A nanobody against a SixA phosphatase family protein

The surface that this nanobody covers on its target, a SixA phosphatase family protein from Parolsenella catena, consists of a strand near the start of the chain, the helices flanking it and the loop that ends the sequence. All structures and binding effects described here are inferred by computation, and none has been observed.

Target sequence, possibly one domain of the protein: MARTLILVRHGKAQKPQLGLADADRALVPGAAEALAATYRTAFALLRGMESAELWVSPALRARQTAAQVSRALVGNGVKIGADRELPCLLEQDVDAFHKLIEQSAEDTCIVAVGHIPFMEDELVDLTG

Starting nanobody: QVQLQESGGGLVQAGGSLRLSCAASGSRRGAYDDGWYRQAPGKQRELVAAINQNGEAQYANSVKGRFTISRDNAANTVYLQMNSLKPEDTAVYYCNVFMQINEFVFAVYWGQGTQVTVSS

The predicted pose of the binder on its target:
């Protein structure tokens, strides 16, 4: 099981609207720029880590957020190892996510980009 | 980054005591909790005890009154005092640190684990 898990909620996205599928909700204008500095500072905690796996919800807002996360990791000297799209992060399937974490190699650093409330529920489960 | 190392596990007879230590390198950031978890073969990892940054502790019902979590900030070490041990306490014990870095980013670090075996 991975010894380092970083959970990242996606940036500010379009509100739900009639005629807009949930998975197609994008980050609002300017959200990517706002995230760049925030993530660069936050991911300094991973300096010295050789690489990380990037696990991403298939929703557009999460994929757009993950692009900024990837830049911030590289900017802190962390290589991106595996880059995986995981439906369980969108479907909010906590049990599936836990199984994937438990199957991961012990020396793996996982950076997962997902959604509220899944990220809040996952934090409670992982920390008690 | 934070690195955690557990120690103090071993073999003990039922009714005995052990004290687990979790030495941390690196600094905690943001709001944080320290915790002890355990995993028996074929079971899910479960919370045993947690202590927040204000020193407030919480415990699983199965260990209340028998186990005590504490933190020594000067030594950067978290302890689990385990008394009145039972065979069902047999597991690998893991410490962790949870940190909320900011509104969007949360970090969880785990130790490698220490085996506790309680013989009947």
């Amino acid at each position: 099981m991975a010894r380092t898990l970083i959970l990242v909620r996606h940036g500010k996205a379009q509100k739900p609207q009639l005629g807009l599928a949930d998975a197609d909700r994008a980050l609002v204008p300017g959200a990517a720029e706002a995230l760049a500095a925030t993530y660069r500072t936050a991911f300094a905690l991973l300096r010295g880590m050789e690489s990380a796996e990037l696990w991403v919800s298939p929703a557009l807002r999460a994929r757009q957020t993950a692009a900024q996360v990837s830049r911030a990791l590289v900017g802190n000297g962390v290589k991106i190892g595996a880059d995986r799209e995981l439906p369980c992060l969108l479907e909010q399937d906590v049990d599936a996510f836990h199984k994937l974490i438990e199957q991961s190699a012990e020396d793996t650093c996982i950076v997962a980009v997902g959604h509220i409330p899944f990220m809040e529920d996952e934090l409670v489960d992982l920390t008690g | 980054q934070v690195q955690l190392q557990e120690s103090g596990g071993g073999l003990v007879q039922a009714g005995g005591s052990l004290r687990l230590s979790c030495a941390a390198s690196g600094s905690r950031r943001g709001a944080y909790d320290d915790g002890w978890y355990r995993q028996a073969p074929g079971k899910q990892r479960e919370l045993v005890a947690a202590i927040n940054q204000n020193g407030e502790a919480q415990y699983a019902n199965s260990v209340k009154g028998r186990f005590t979590i504490s933190r020594d900030n000067a030594a950067n070490t978290v302890y689990l005092q385990m008394n009145s041990l039972k065979p069902e306490d047999t597991a690998v014990y893991y410490c962790n640190v949870f940190m909320q870095i900011n509104e969007f980013v949360f970090a969880v670090y785990w130790g490698q684990g220490t085996q506790v075996t309680v013989s009947s």

Both chains are numbered sequentially, with no antibody scheme. At the start, the binder's CDR3 runs alongside the target strand: F104, F106 and V108 form backbone hydrogen bonds with target R9, L7 and L5, respectively, and framework W110 continues the pairing at target R3. Mutations are always in the binder. Each design is compared with the reference, the best design so far, and a higher rank means better predicted binding.

The first design carries F98W and F106L and ranks lower than the start. In CDR3, W98 adds target L126 to its contacts with L123 and T127, while L106 keeps its backbone bond but trades side-chain contact with target R9 for L7. Either mutation could be responsible, and neither is kept.

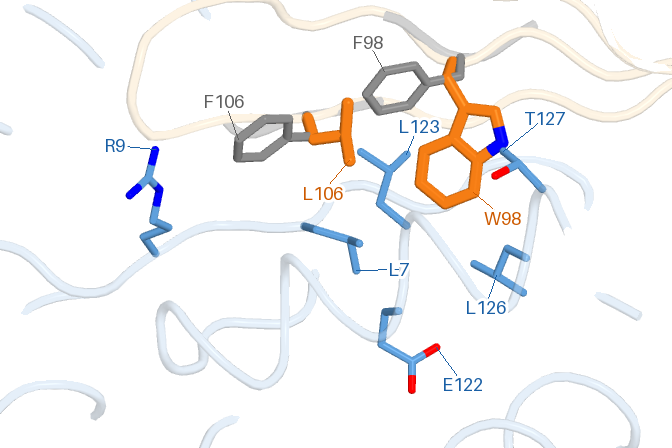
F106L and F98W near target L7, R9, L123, L126 and T127, with old side chains gray, new ones orange and target residues blue. Throughout, dashed lines are the polar contacts of just the one model drawn; the discussion ignores those that don't recur across predictions.

With F104I and Y109R, the rank falls far lower. I104 lies against target R9 and Y39, and R109 adds a hydrogen bond to target T4. Meanwhile binder Q1 and I101 both lose target L45, which suggests that the local gains come with a disturbed fit nearby.

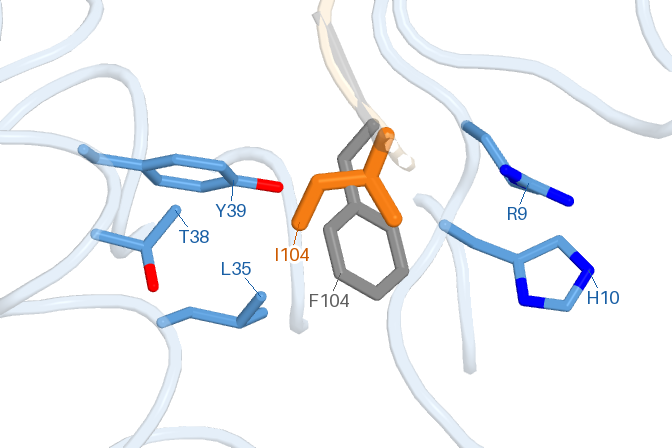
F104I beside target R9, L35 and Y39.

Q58N with F106W ranks higher and becomes the reference. CDR2 position 58 gives up only a faint contact with target G128. W106 retains the backbone bond, and its broad ring spans target L7, R9 and L123, where phenylalanine reached only the last two. That wider nonpolar cover is a plausible cause, although the mutations are not tested separately.

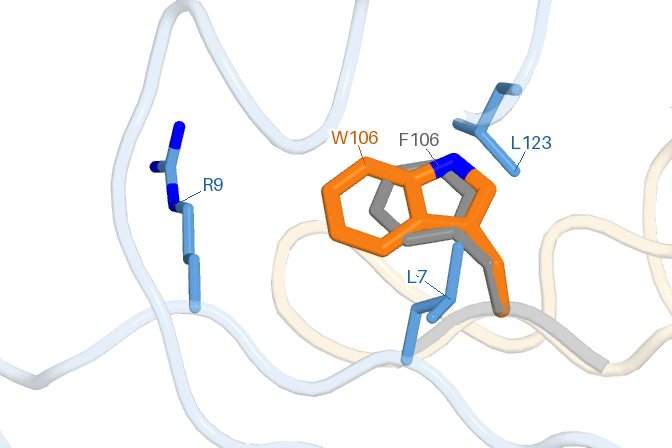
F106W among target L7, R9 and L123.

The design with D33A and F104D ranks higher, and both mutations are carried forward. In CDR1, A33 meets target T127, whereas aspartate had no steady partner. D104 gives up contact with target L35 but adds a salt bridge to the positively charged R9. These changes apparently outweigh a shift of binder V105 from target Y39, A42 and F43 to V8.

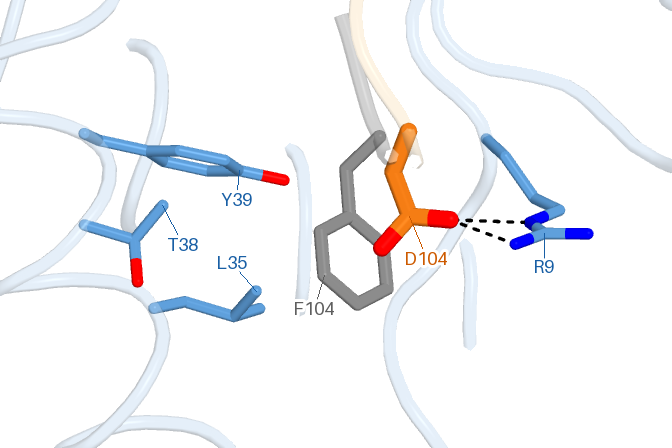
F104D next to target R9, L35 and Y39.

A50V and W106V together leave the rank about level, so the reference stands. V106 preserves the backbone bond but loses the tryptophan's side-chain contacts, while V50 in CDR2 reaches target L126 and framework R45 gains a hydrogen bond to target E102. The gains may offset the loss, or the large ring may be dispensable.

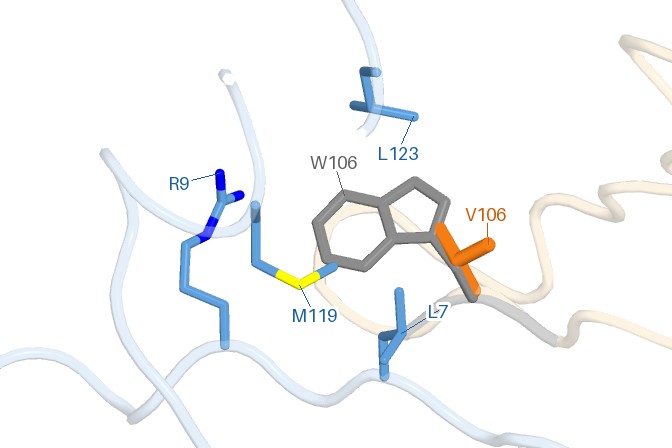
W106V with target L7, R9 and L123.

Combining E103G and V108P gives a design that ranks far lower. No reliable binding arrangement is predicted, so its contacts cannot be read. E103 only grazed target R9, but V108 was hydrogen-bonded to the backbone of target L5. Proline lacks an amide hydrogen and fits poorly into a paired strand, making it the likelier culprit, though glycine may also loosen the loop.

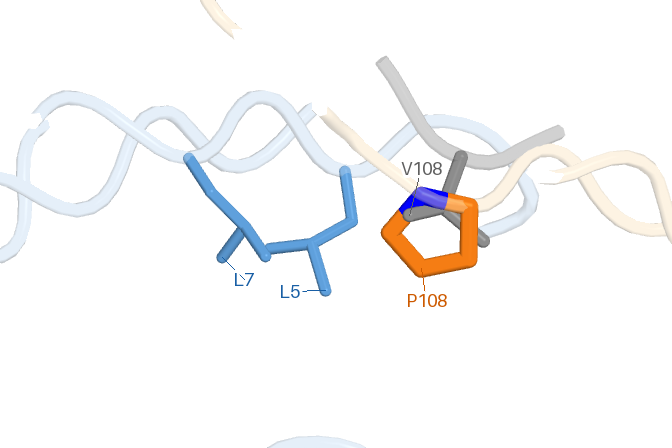
V108P near target L5 and L7, laid onto the reference's pose.

The rank holds about steady with N58K and F98M, which are not retained. K58 hydrogen-bonds to the backbone of target D125 and rests against G128, to no evident benefit. M98 touches target L123 and L126 just as phenylalanine did, suggesting that an aromatic ring is unnecessary here.

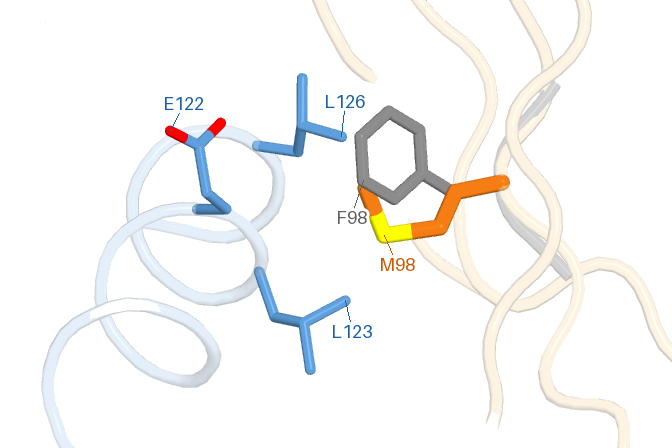
F98M beside target L123 and L126.

A50I plus Y109D ranks alongside the reference, which stays. I50 picks up target T127 as binder A33 loses it, and D109 replaces the tyrosine's packing against target T4 with a hydrogen bond. Both look like even exchanges.

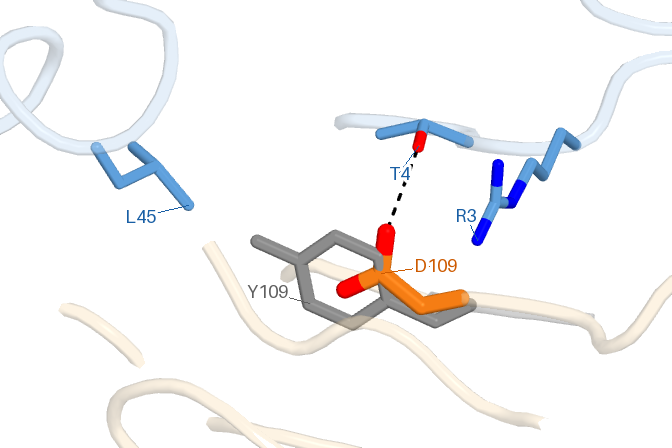
Y109D near target R3, T4 and L45.

Two CDR1 mutations, Y32R and A33G, make little difference to the rank and are dropped. Both original residues lay against target T127, whereas R32 only brushes it and G33 only brushes L126. These peripheral contacts seem to contribute little, although binder W110 gains a hydrogen bond to target R3 that could mask a cost.

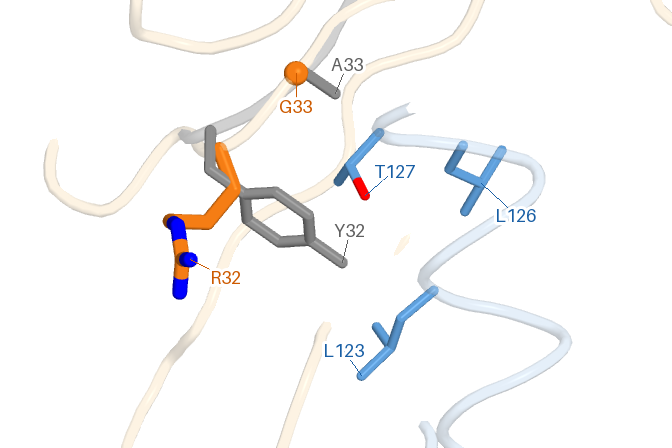
Y32R and A33G by target L123, L126 and T127.

A design bearing V105A and W106F ranks far lower. A105 still touches target V8, with a smaller side chain, and F106 keeps L123 and the backbone bond but loses side-chain contact with L7 and R9. Since valine was tolerated at 106 alongside A50V, a smaller residue there is not a sufficient explanation. Trimming both neighbors at once may leave the strand poorly packed.

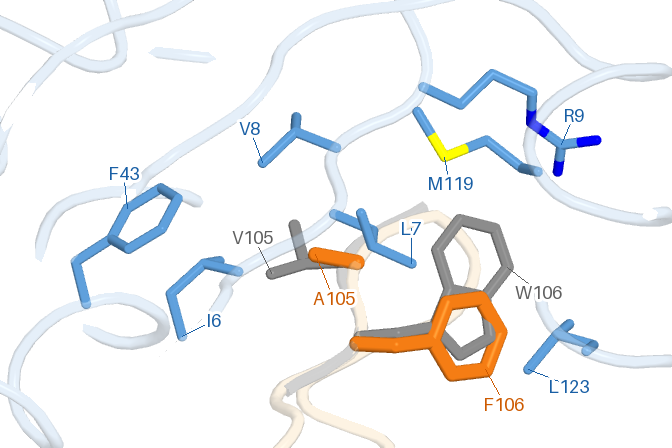
W106F and V105A along target L7, V8, R9 and L123.

With D104G and V108I, the rank is essentially unchanged, and so is the reference. G104 keeps the backbone bond to target R9 and loses the salt bridge, but binder E103 forms one instead, perhaps compensating. I108 preserves the pairing with target L5 and extends its side chain to L7.

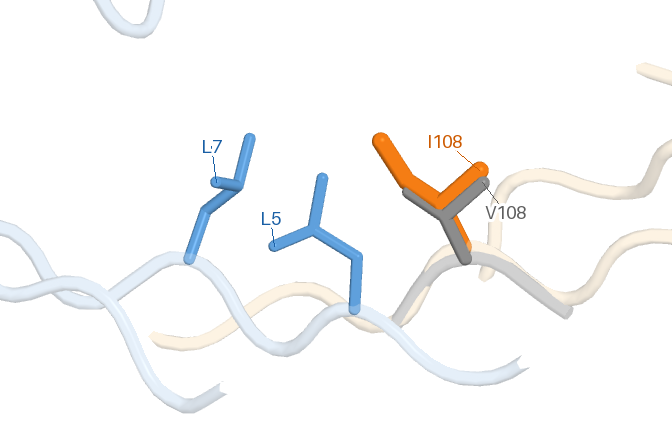
V108I against target L5 and L7.

N52A with F98Q ranks higher and takes over as the reference. In CDR2, A52 settles against target T127, where asparagine had no stable contact. Q98 keeps target L123, exchanges L126 for V124 and hydrogen-bonds to the V124 backbone, while binder A31 and A33 take up L126. A side-chain amide can satisfy exposed backbone in a loop, as phenylalanine cannot, but A52 may share the credit.

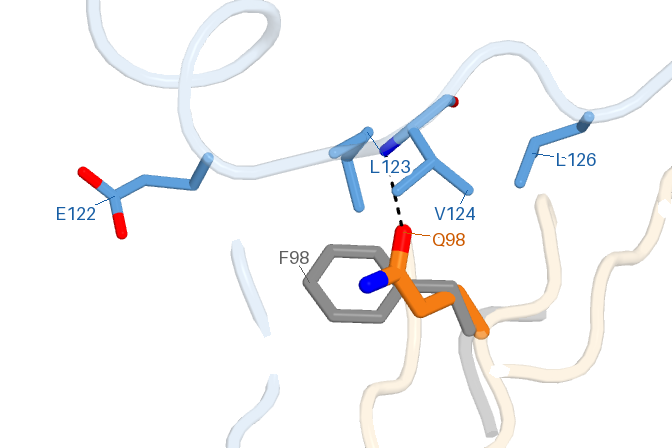
F98Q beside target L123, V124 and L126.

The pair N54R and I101V ranks about equal and is not adopted. CDR2 position 54 swaps a hydrogen bond to the backbone of target T127 for a backbone bond with G128. Binder E56 also bonds to G128 but comes near the like charge of target D125. V101 covers target A42 and L45 as isoleucine did, so either branched side chain appears adequate.

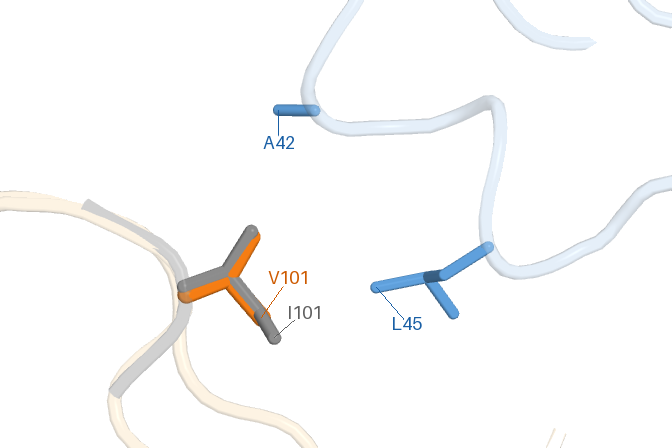
I101V against target A42 and L45.

Q98M and V108T produce a design that ranks lower. M98 returns to target L123 and L126, losing the hydrogen bond to V124. T108 adds a hydrogen bond to the backbone of target L5 but no longer packs against that leucine. Losing a polar anchor in the loop and nonpolar contact on the strand could each contribute.

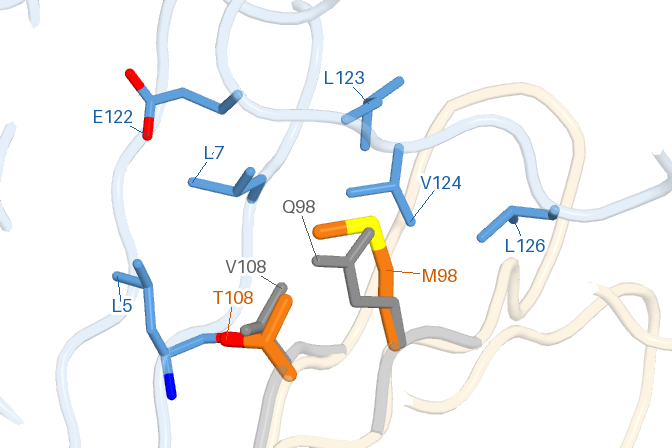
V108T and Q98M with target L5, L7, L123, V124 and L126.

The rank is lower with N54T and Y109S. T54 loses the hydrogen bond to target T127, and neighboring A52 and Q53 lose their hold on the same loop. S109 merely skims target R3 and T4. Unlike R54 and D109 earlier, neither residue replaces the contact it removes, which may explain the decline.

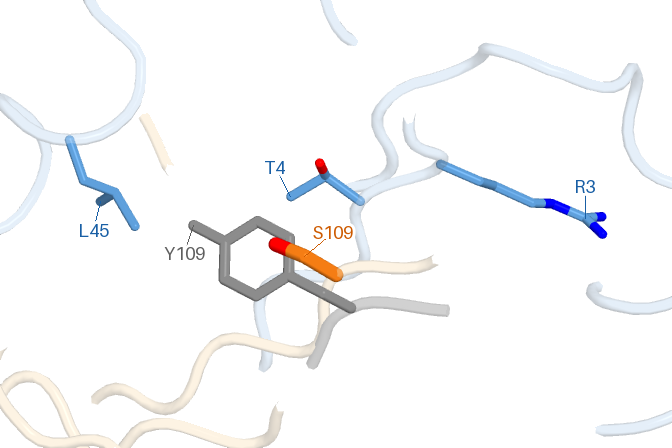
Y109S near target R3, T4 and L45.

Introducing A50S and D104Y leaves the rank much the same, and the reference remains. S50 touches target V124 as alanine did. Y104 lies against target R9 and L35 without a salt bridge, and binder E103 again supplies one. The acidic partner for R9 can apparently come from either position.

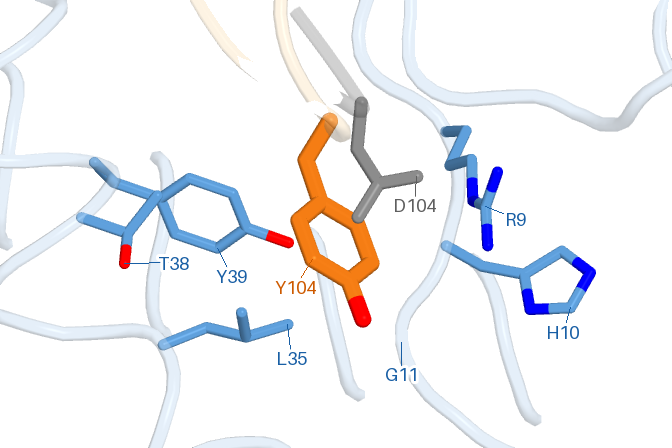
D104Y beside target R9, L35 and Y39.

N102M with Y109F ranks on a par with the reference and does not replace it. In CDR3, M102 spreads over target T38, Y39 and A42, where asparagine made only glancing contact. F109 keeps target T4 and adds L45, while binder Q1 loses a hydrogen bond to target R47. More contact along this helix brings no evident gain.

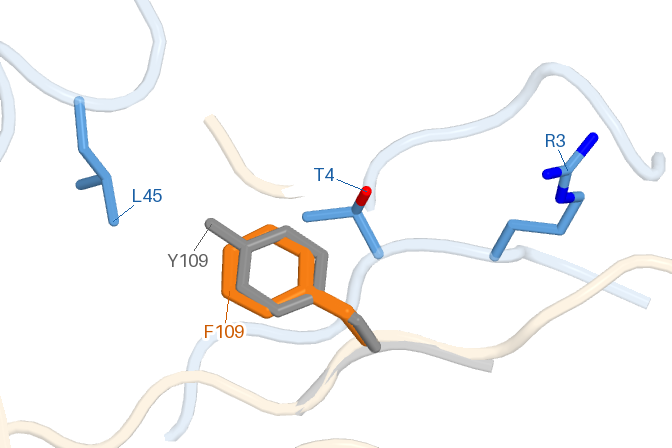
Y109F near target R3, T4 and L45.

The best design overall carries D33A, N52A, Q58N, F98Q, F104D and F106W. It ranks far higher than the start, and its interface is predicted with confidence.

Final nanobody: QVQLQESGGGLVQAGGSLRLSCAASGSRRGAYADGWYRQAPGKQRELVAAIAQNGEANYANSVKGRFTISRDNAANTVYLQMNSLKPEDTAVYYCNVQMQINEDVWAVYWGQGTQVTVSS

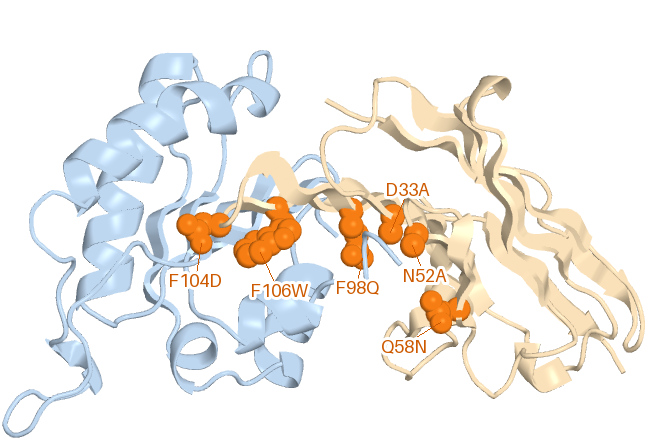
The final complex, with the target pale blue, the binder pale orange and side chains that differ from the start as orange spheres.

The predictions favor a binder that pairs with the target strand, through backbone bonds from positions 104, 106, 108 and 110 to target R9, L7, L5 and R3. Along it they favor an acidic residue at 104 or 103 facing R9, tryptophan at 106 over L7 and L123 (though valine is tolerated with A50V), and valine or isoleucine at 108. Position 101 suits a branched nonpolar side chain against target A42 and L45, and 109 an aromatic ring or aspartate against T4. At the target's terminal loop, the preferred combination is glutamine at 98 bonding to V124, alanine at 33 and 52, and a backbone-binding residue at 54.

With the caution that every mutation is tested in a pair, the predictions argue against proline or threonine at 108, shrinking 105 and 106 together, combining F104I with Y109R, and giving up the hydrogen bonds from 98 and 54 to the terminal loop without replacing them.